Biochemist: The target is a bacterial GTP cyclohydrolase 1: MPDAAAMANAVRDFLRAAGLPLTDENLVNTPDRVTQAWMSEFLDGYQRTPEEVLGKTYPAPPHSAGELVVVTDLRFHSMCPHHLLPFEGRAHVAYVPGKRVVGFGRMAALVDCFAHRLILQEELARQVASSLARVLGSPATACIIEAKQSCLRLRGDQQRDAITHSEAYEGRLRKDGALRRELWARLGMPR

The starting design is an 89-residue minibinder: MSERDEDVAELMRRAEVMMIRIYTNLVPKMSPEQRREFFEATARMVNVFARALGPNDPDPPEYTEEDMKESFEDFIKHNPGYDEYLRRR

A model of the two together, with the target as the first chain:
Amino acid sequence: MPDAAAMANAVRDFLRAAGLPLTDENLVNTPDRVTQAWMSEFLDGYQRTPEEVLGKTYPAPPHSAGELVVVTDLRFHSMCPHHLLPFEGRAHVAYVPGKRVVGFGRMAALVDCFAHRLILQEELARQVASSLARVLGSPATACIIEAKQSCLRLRGDQQRDAITHSEAYEGRLRKDGALRRELWARLGMPR
Amino acid sequence: MSERDEDVAELMRRAEVMMIRIYTNLVPKMSPEQRREFFEATARMVNVFARALGPNDPDPPEYTEEDMKESFEDFIKHNPGYDEYLRRR
């Protein structure tokens, strides 16, 4: 179980150091509400492993060798450790089956496992791709993140709608430009 | 939009407003020593979260006061429109 007391104390120390009057009626519940929201919606990924969230895996069919499996538009929310600002986006996850495959529905859980941590967008992509490769024994994996970062949304009109991209590749997808091009074609993203 | 999606959206909005208020209204009023103490407390909070919540991340990043200070300075430099953003929220 997470140490909720240590987290709540850390939030209080942070808010006190910010100079917030924690006895103020408008602020008295803020530390508890922030802590509860963070623990339940933004940080529950720390309590999970990629093995657990991918669940039951199955031997890959013999005819699946070399074929990309792509799951697109997996929505997520997360929180940046530098600004403690939430961000949201979409993840696109791909792999070439090696020894094992997993149900398509488990990819959202894999993304949430890492997104629900204090994590940078680039590391989220890396953790999804690398854990997928390891757990499934896949010779090639990818994770592509499209996100709206709060810091970019606050830069005024020209930057308000900016989308940041992060890409992580493992195995053949790291080395094989043709395979990466096939992935991007399936995503339908302008490149 | 589902009820869960609406709840998460509200939590995100409240977290954004709180953090932006701290950065725009409170940190600028701090002395250099108060700012250093604030960024130290911020780094400790982030590090506590990563370590208190679970052993399943065996090598979480360790954030420092300087990391938080640099991130704040970058945020302020590149976000001149945050008061308009808060009014929309």
């Amino acid at each position: 179980m997470p140490d909720a007391a240590a987290m709540a104390n850390a939030v209080r120390d942070f808010l006190r150091a910010a100079g917030l009057p924690l006895t103020d009626e408008n602020l008295v519940n803020t530390p508890d509400r922030v802590t509860q929201a963070w623990m339940s919606e933004f940080l529950d990924g720390y309590q999970r492993t990629p093995e657990e969230v991918l669940g039951k895996t199955y031997p890959a069919p013999p005819h699946s060798a070399g074929e990309l499996v792509v799951v697109t538009d997996l929505r997520f929310h997360s929180m940046c450790p530098h600004h403690l600002l939430p961000f949201e986006g979409r993840a696109h996850v791909a792999y070439v089956p090696g020894k094992r495959v997993v149900g398509f529905g488990r990819m959202a859980a894999l993304v949430d496992c890492f997104a629900h941590r204090l994590i940078l967008q680039e590391e989220l992509a890396r953790q999804v791709a690398s854990s997928l490769a390891r757990v499934l024994g896949s010779p090639a994996t990818a994770c592509i993140i499209e996100a709206k970062q709060s810091c970019l949304r606050l830069r005024g009109d020209q930057q308000r709608d900016a989308i940041t991209h992060s890409e992580a590749y493992e195995g053949r997808l790291r080395k094989d430009g043709a395979l990466r091009r096939e992935l991007w074609a399936r995503l339908g993203m302008p490149r | 939009m589902s009820e869960r999606d609406e709840d998460v959206a509200e939590l995100m909005r409240r977290a954004e407003v709180m953090m932006i208020r701290i950065y725009t209204n409170l940190v600028p009023k701090m002395s250099p020593e108060q700012r250093r103490e604030f960024f130290e407390a911020t780094a400790r909070m982030v590090n506590v979260f990563a370590r208190a919540l679970g052993p399943n991340d065996p090598d979480p990043p360790e954030y420092t006061e300087e990391d938080m200070k640099e991130s704040f300075e970058d945020f302020i430099k590149h976000n001149p429109g945050y008061d308009e953003y808060l009014r929309r929220r």

Where does it sit?

Structural biologist: Its first two helices cover a largely hydrophobic target surface including Met7, Phe14, Trp38 and Leu84, while its third lies against target His82 and His83. Structures and outcomes here all come from a computer model's view of the interface, with nothing measured in a lab.

Biochemist: Round one changes binder Arg4 to Ala, Ala41 to Val, Val46 to Ala and Tyr85 to Phe.

Structural biologist: Arg4 forms a salt bridge with target Glu41, Ala41 grazes Asp13, Phe14 and Ala17, Val46 rests on Leu84 and Leu118, and Tyr85 has no steady partner. Predicted affinity holds level, so the edits are dropped. Val41 packs more closely, perhaps offsetting the lost bridge and Ala46's looser fit.

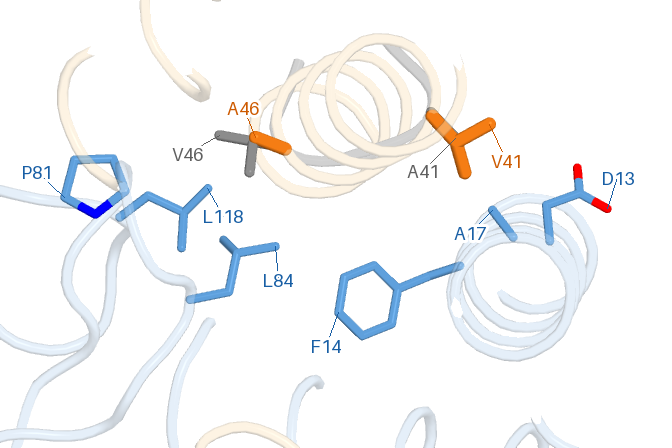
Ala41 to Val and Val46 to Ala near target Phe14 and Leu84, with old side chains gray, new ones orange and target residues blue. These views use one predicted model apiece and draw its polar contacts as dashes; the discussion ignores those that don't recur across predictions.

Biochemist: What about binder Met19 to Phe?

Structural biologist: Met19 lies against target Phe14, Leu84 and Leu85. Predicted affinity hardly moves, and Met stays. The ring trades Leu85 for Trp38, so either hydrophobic shape seems to fit.

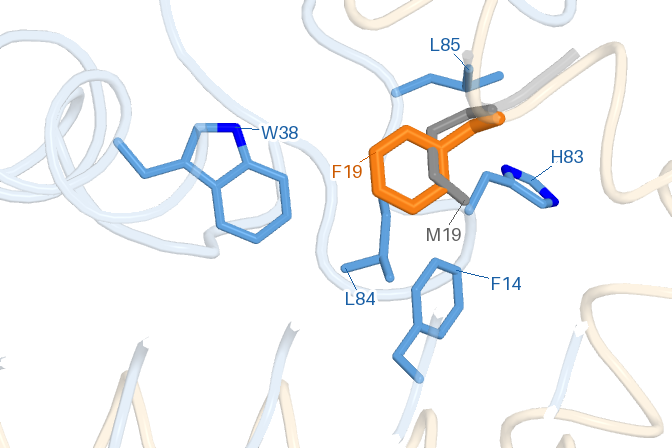
Met19 to Phe among target Phe14, Trp38, Leu84 and Leu85.

Biochemist: Next come binder Tyr23 to Gln, Phe49 to Thr, Tyr63 to Phe and Arg88 to Lys.

Structural biologist: Tyr23 hydrogen-bonds to target His83's backbone, and Phe49 nestles among Met7, Val11, Trp38, Leu43 and Leu118. Tyr63 touches Pro81 and His82; Arg88 has no steady partner. Predicted affinity falls, and the set is discarded. Gln23 loses the hydrogen bond, and small, polar Thr49 retains only Trp38. Either loss could be responsible.

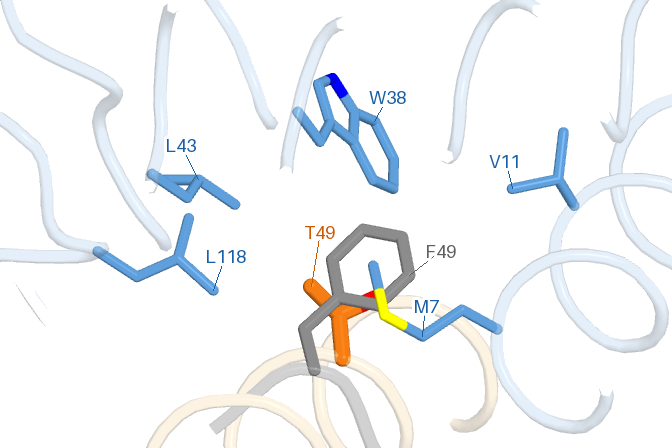
Phe49 to Thr among target Met7, Val11, Trp38 and Leu43.

Biochemist: And binder Leu26 to Val?

Structural biologist: Leu26 contacts target Ala18 and Leu20. Predicted affinity decreases, so the starting design remains the current lead. Val only brushes Ala18 and is probably too short to reach Leu20.

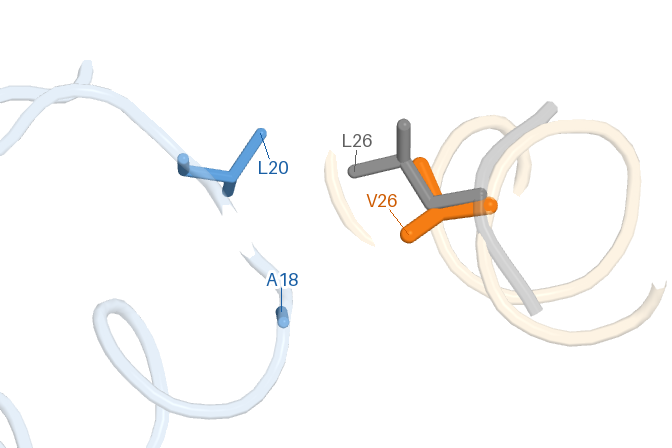
Leu26 to Val beside target Ala18 and Leu20.

Biochemist: How does binder Leu53 to Met fare?

Structural biologist: Leu53 sits against target Met7, Leu43 and Tyr46. Predicted affinity rises, making this the current lead. Met keeps those partners and adds Met39 and Gln47; its longer, flexible chain likely fills the hydrophobic hollow more fully.

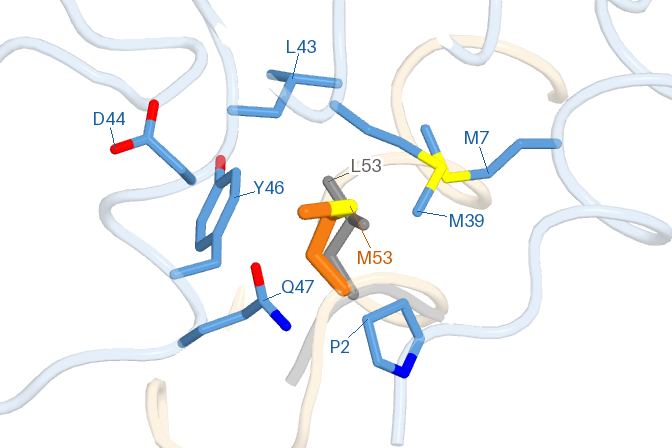
Leu53 to Met among target Met7, Met39, Leu43, Tyr46 and Gln47.

Biochemist: Now binder Ser71 to Gly, His78 to Ser, Asn79 to Lys and Tyr85 to Phe.

Structural biologist: In the current lead, Ser71 meets target His82 and His83, His78 meets Arg155, Asn79 touches Cys151, and Tyr85 touches Leu154. Predicted affinity is about the same, and none is kept. Ser78 hydrogen-bonds to Arg155 and Cys151's backbone, possibly compensating as Gly71 loosens and Lys79 loses contact.

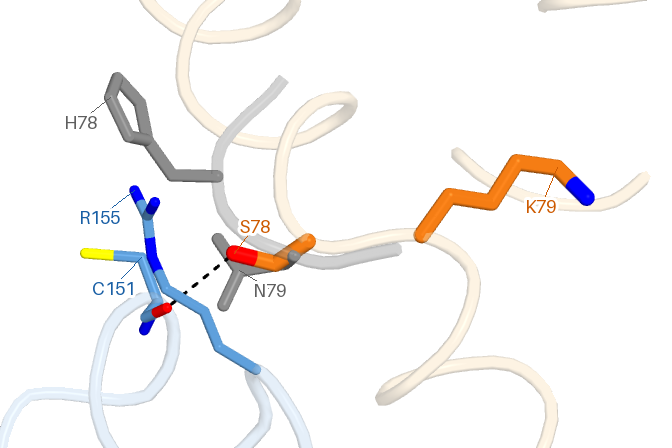
His78 to Ser and Asn79 to Lys near target Cys151 and Arg155, with the old binder laid onto the new pose.

Biochemist: What happens with binder Leu26 to Gln?

Structural biologist: Leu26 still packs against target Ala18 and Leu20. Predicted affinity increases, and Gln joins the current lead. It retains Leu20 and hydrogen-bonds to Ala18's backbone. Taken with Val, this suggests the position needs reach and benefits from a polar tip.

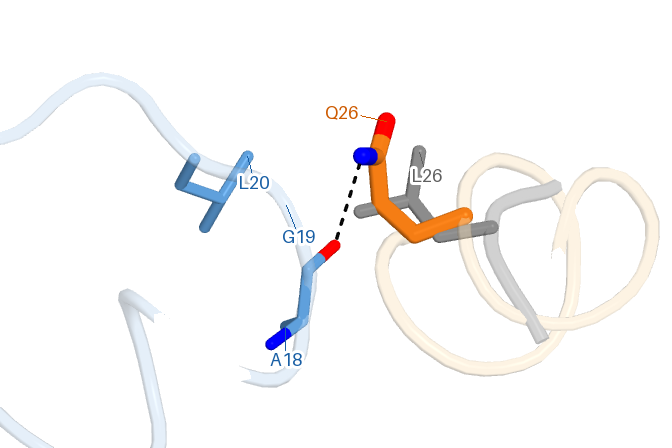
Leu26 to Gln beside target Ala18, Gly19 and Leu20.

Biochemist: The next round takes binder Tyr23 to Lys, Ala50 to Leu, Ala52 to Gln and Gly54 to Ala.

Structural biologist: Tyr23 leans on target His83 and bonds to its backbone. Ala52 touches Met7, while Ala50 and Gly54 skim Tyr46. Predicted affinity rises, and all four carry forward. Lys23 preserves the hydrogen bond, Leu50 packs against Tyr46 and Leu118, and Ala54 against Tyr46. Gln52 reaches Pro2 and hydrogen-bonds to Asp3's backbone. Larger side chains plausibly fill spare room, though no single edit can be credited.

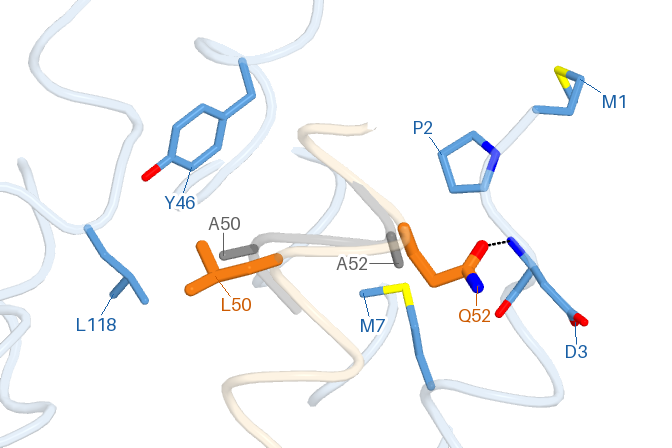
Ala52 to Gln and Ala50 to Leu near target Pro2, Asp3, Tyr46 and Leu118.

Biochemist: What of binder Arg4 to Gln, Val8 to Leu, Glu16 to Lys and Gln52 to Glu?

Structural biologist: Arg4 pairs with target Glu41, Val8 touches His77, Glu16 pairs with Arg153 and bonds to Ser150, and Gln52 holds Asp3's backbone. Predicted affinity shows no clear change, so the current lead stands. Both salt bridges vanish, and Glu52 keeps its hydrogen bond but brings like charge near Asp3. Leu8 adds packing on Glu41. Those bridges may contribute little.

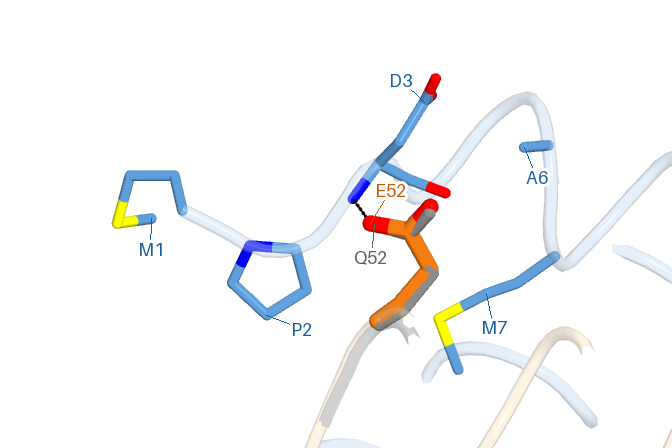
Gln52 to Glu near target Pro2, Asp3 and Met7.

Biochemist: And binder Val48 to Thr?

Structural biologist: Val48 rests on target Met7 and Ala10. With predicted affinity steady, Val stays. Thr keeps both contacts, presumably because its branched shape is so similar.

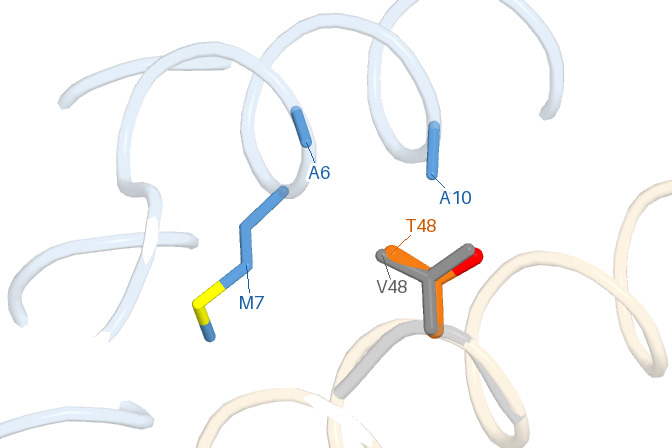
Val48 to Thr beside target Met7 and Ala10.

Biochemist: What does binder Tyr82 to Trp do?

Structural biologist: Tyr82 has no lasting target contact. Predicted affinity is essentially unchanged, and Tyr is retained. The larger ring reaches target Leu154, but that peripheral contact apparently adds little.

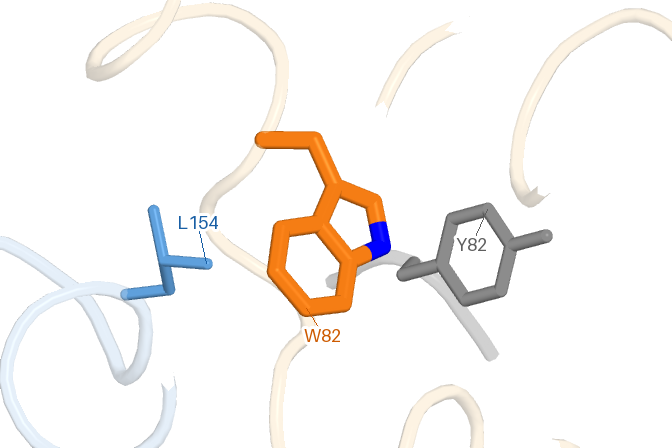
Tyr82 to Trp near target Leu154, with the old binder laid onto the new pose.

Biochemist: Then binder Thr42 to Leu, Tyr63 to Gln, Ser71 to Asn and His78 to Asp?

Structural biologist: Thr42 touches target Phe14, Tyr63 grazes Pro81, and Ser71 and His78 hydrogen-bond with His82 and Arg155, respectively. Predicted affinity decreases; the set is dropped. Leu42 adds Leu84, and Gln63 and Asn71 keep the old contacts. But Asp78 lets go of Arg155, and binder Asp74 loses target His82 and His83. A loosened third helix may be the cause.

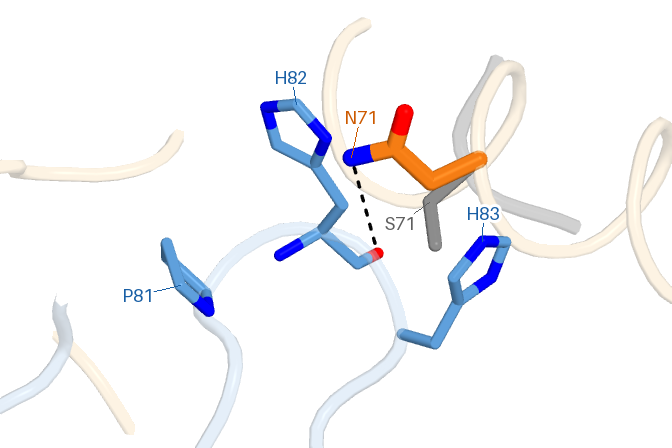
Ser71 to Asn beside target Pro81, His82 and His83.

Biochemist: How about binder Tyr63 to Phe alone?

Structural biologist: Tyr63 only skims target Pro81. Predicted affinity stays level, leaving Tyr in place. Phe is just as marginal a contact, so the hydroxyl seems dispensable.

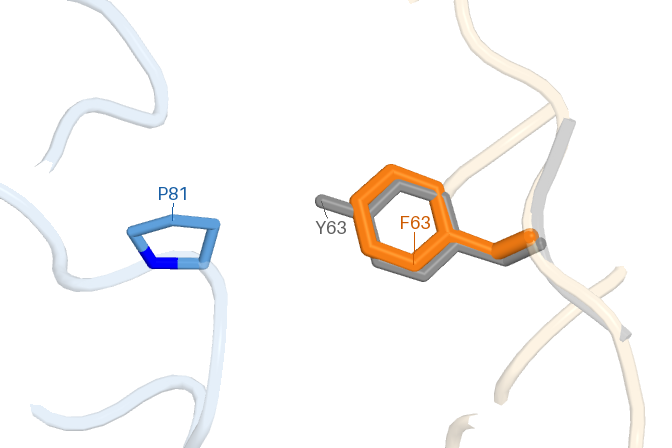
Tyr63 to Phe near target Pro81.

Biochemist: And binder Thr42 to Gln?

Structural biologist: Thr42 lies against target Phe14. Predicted affinity neither rises nor falls appreciably, and Thr stays. Gln reaches Leu84, as Leu does, and neither round suggests a benefit from that extra reach.

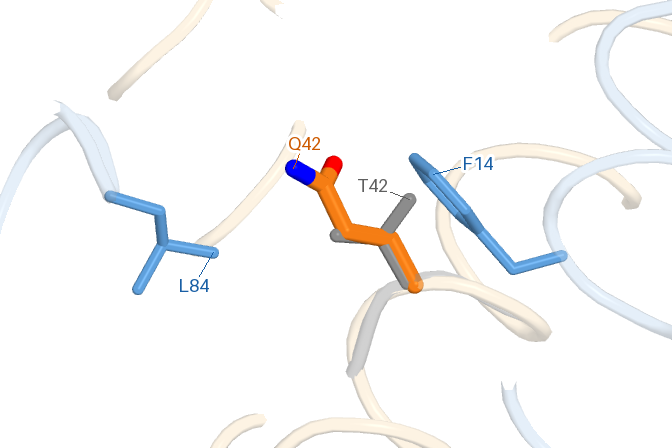
Thr42 to Gln beside target Phe14 and Leu84.

Biochemist: What about binder Glu37 to Asn?

Structural biologist: Glu37 just brushes target Ala17. Predicted affinity is much the same, so Glu remains. Asn is equally distant, probably leaving charge here little to act on.

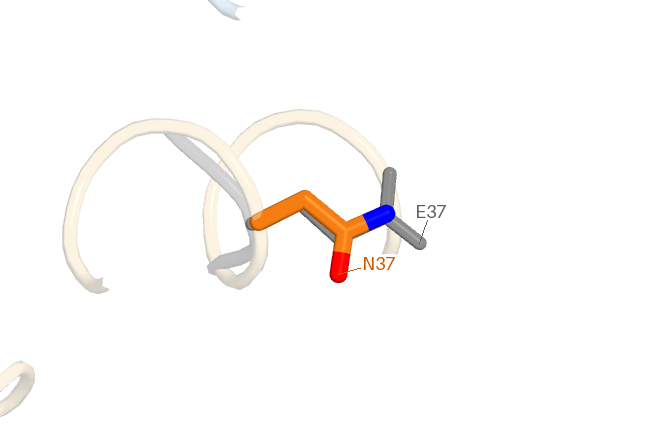
Glu37 to Asn, with no target residue close enough to draw.

Biochemist: Which design comes out best overall?

Structural biologist: The one from round eight, carrying Lys23, Gln26, Leu50, Gln52, Met53 and Ala54. Its predicted affinity is far above the start's, and its interface is confidently modelled. Its sequence is: MSERDEDVAELMRRAEVMMIRIKTNQVPKMSPEQRREFFEATARMVNVFLRQMAPNDPDPPEYTEEDMKESFEDFIKHNPGYDEYLRRR

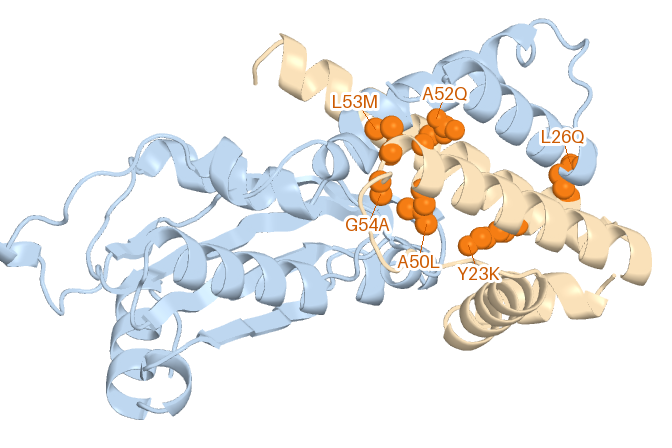
The final complex, with the target pale blue, the binder pale orange and side chains that differ from the start as orange spheres.

Biochemist: So what does this target want?

Structural biologist: The predictions favor a hydrophobic core, with binder Met19, Ile22, Phe38 and Met45 around target Phe14, and bulky Phe49 against Trp38. Flexible Met suits binder position 53, between target Met7 and Tyr46. Leu50 and Ala54 extend that packing, though their support comes from a combined edit.

At the rim, they favor long polar side chains that reach target backbone: most clearly binder Gln26 to Ala18, and less certainly Lys23 to His83 and Gln52 to Asp3. The modest edits at binder positions 37, 48, 63 and 82 make little difference, and the salt bridges look optional. Avoid a short side chain like Val at binder position 26, and be wary of shrinking Phe49 or loosening the third helix from target His82, His83 and Arg155.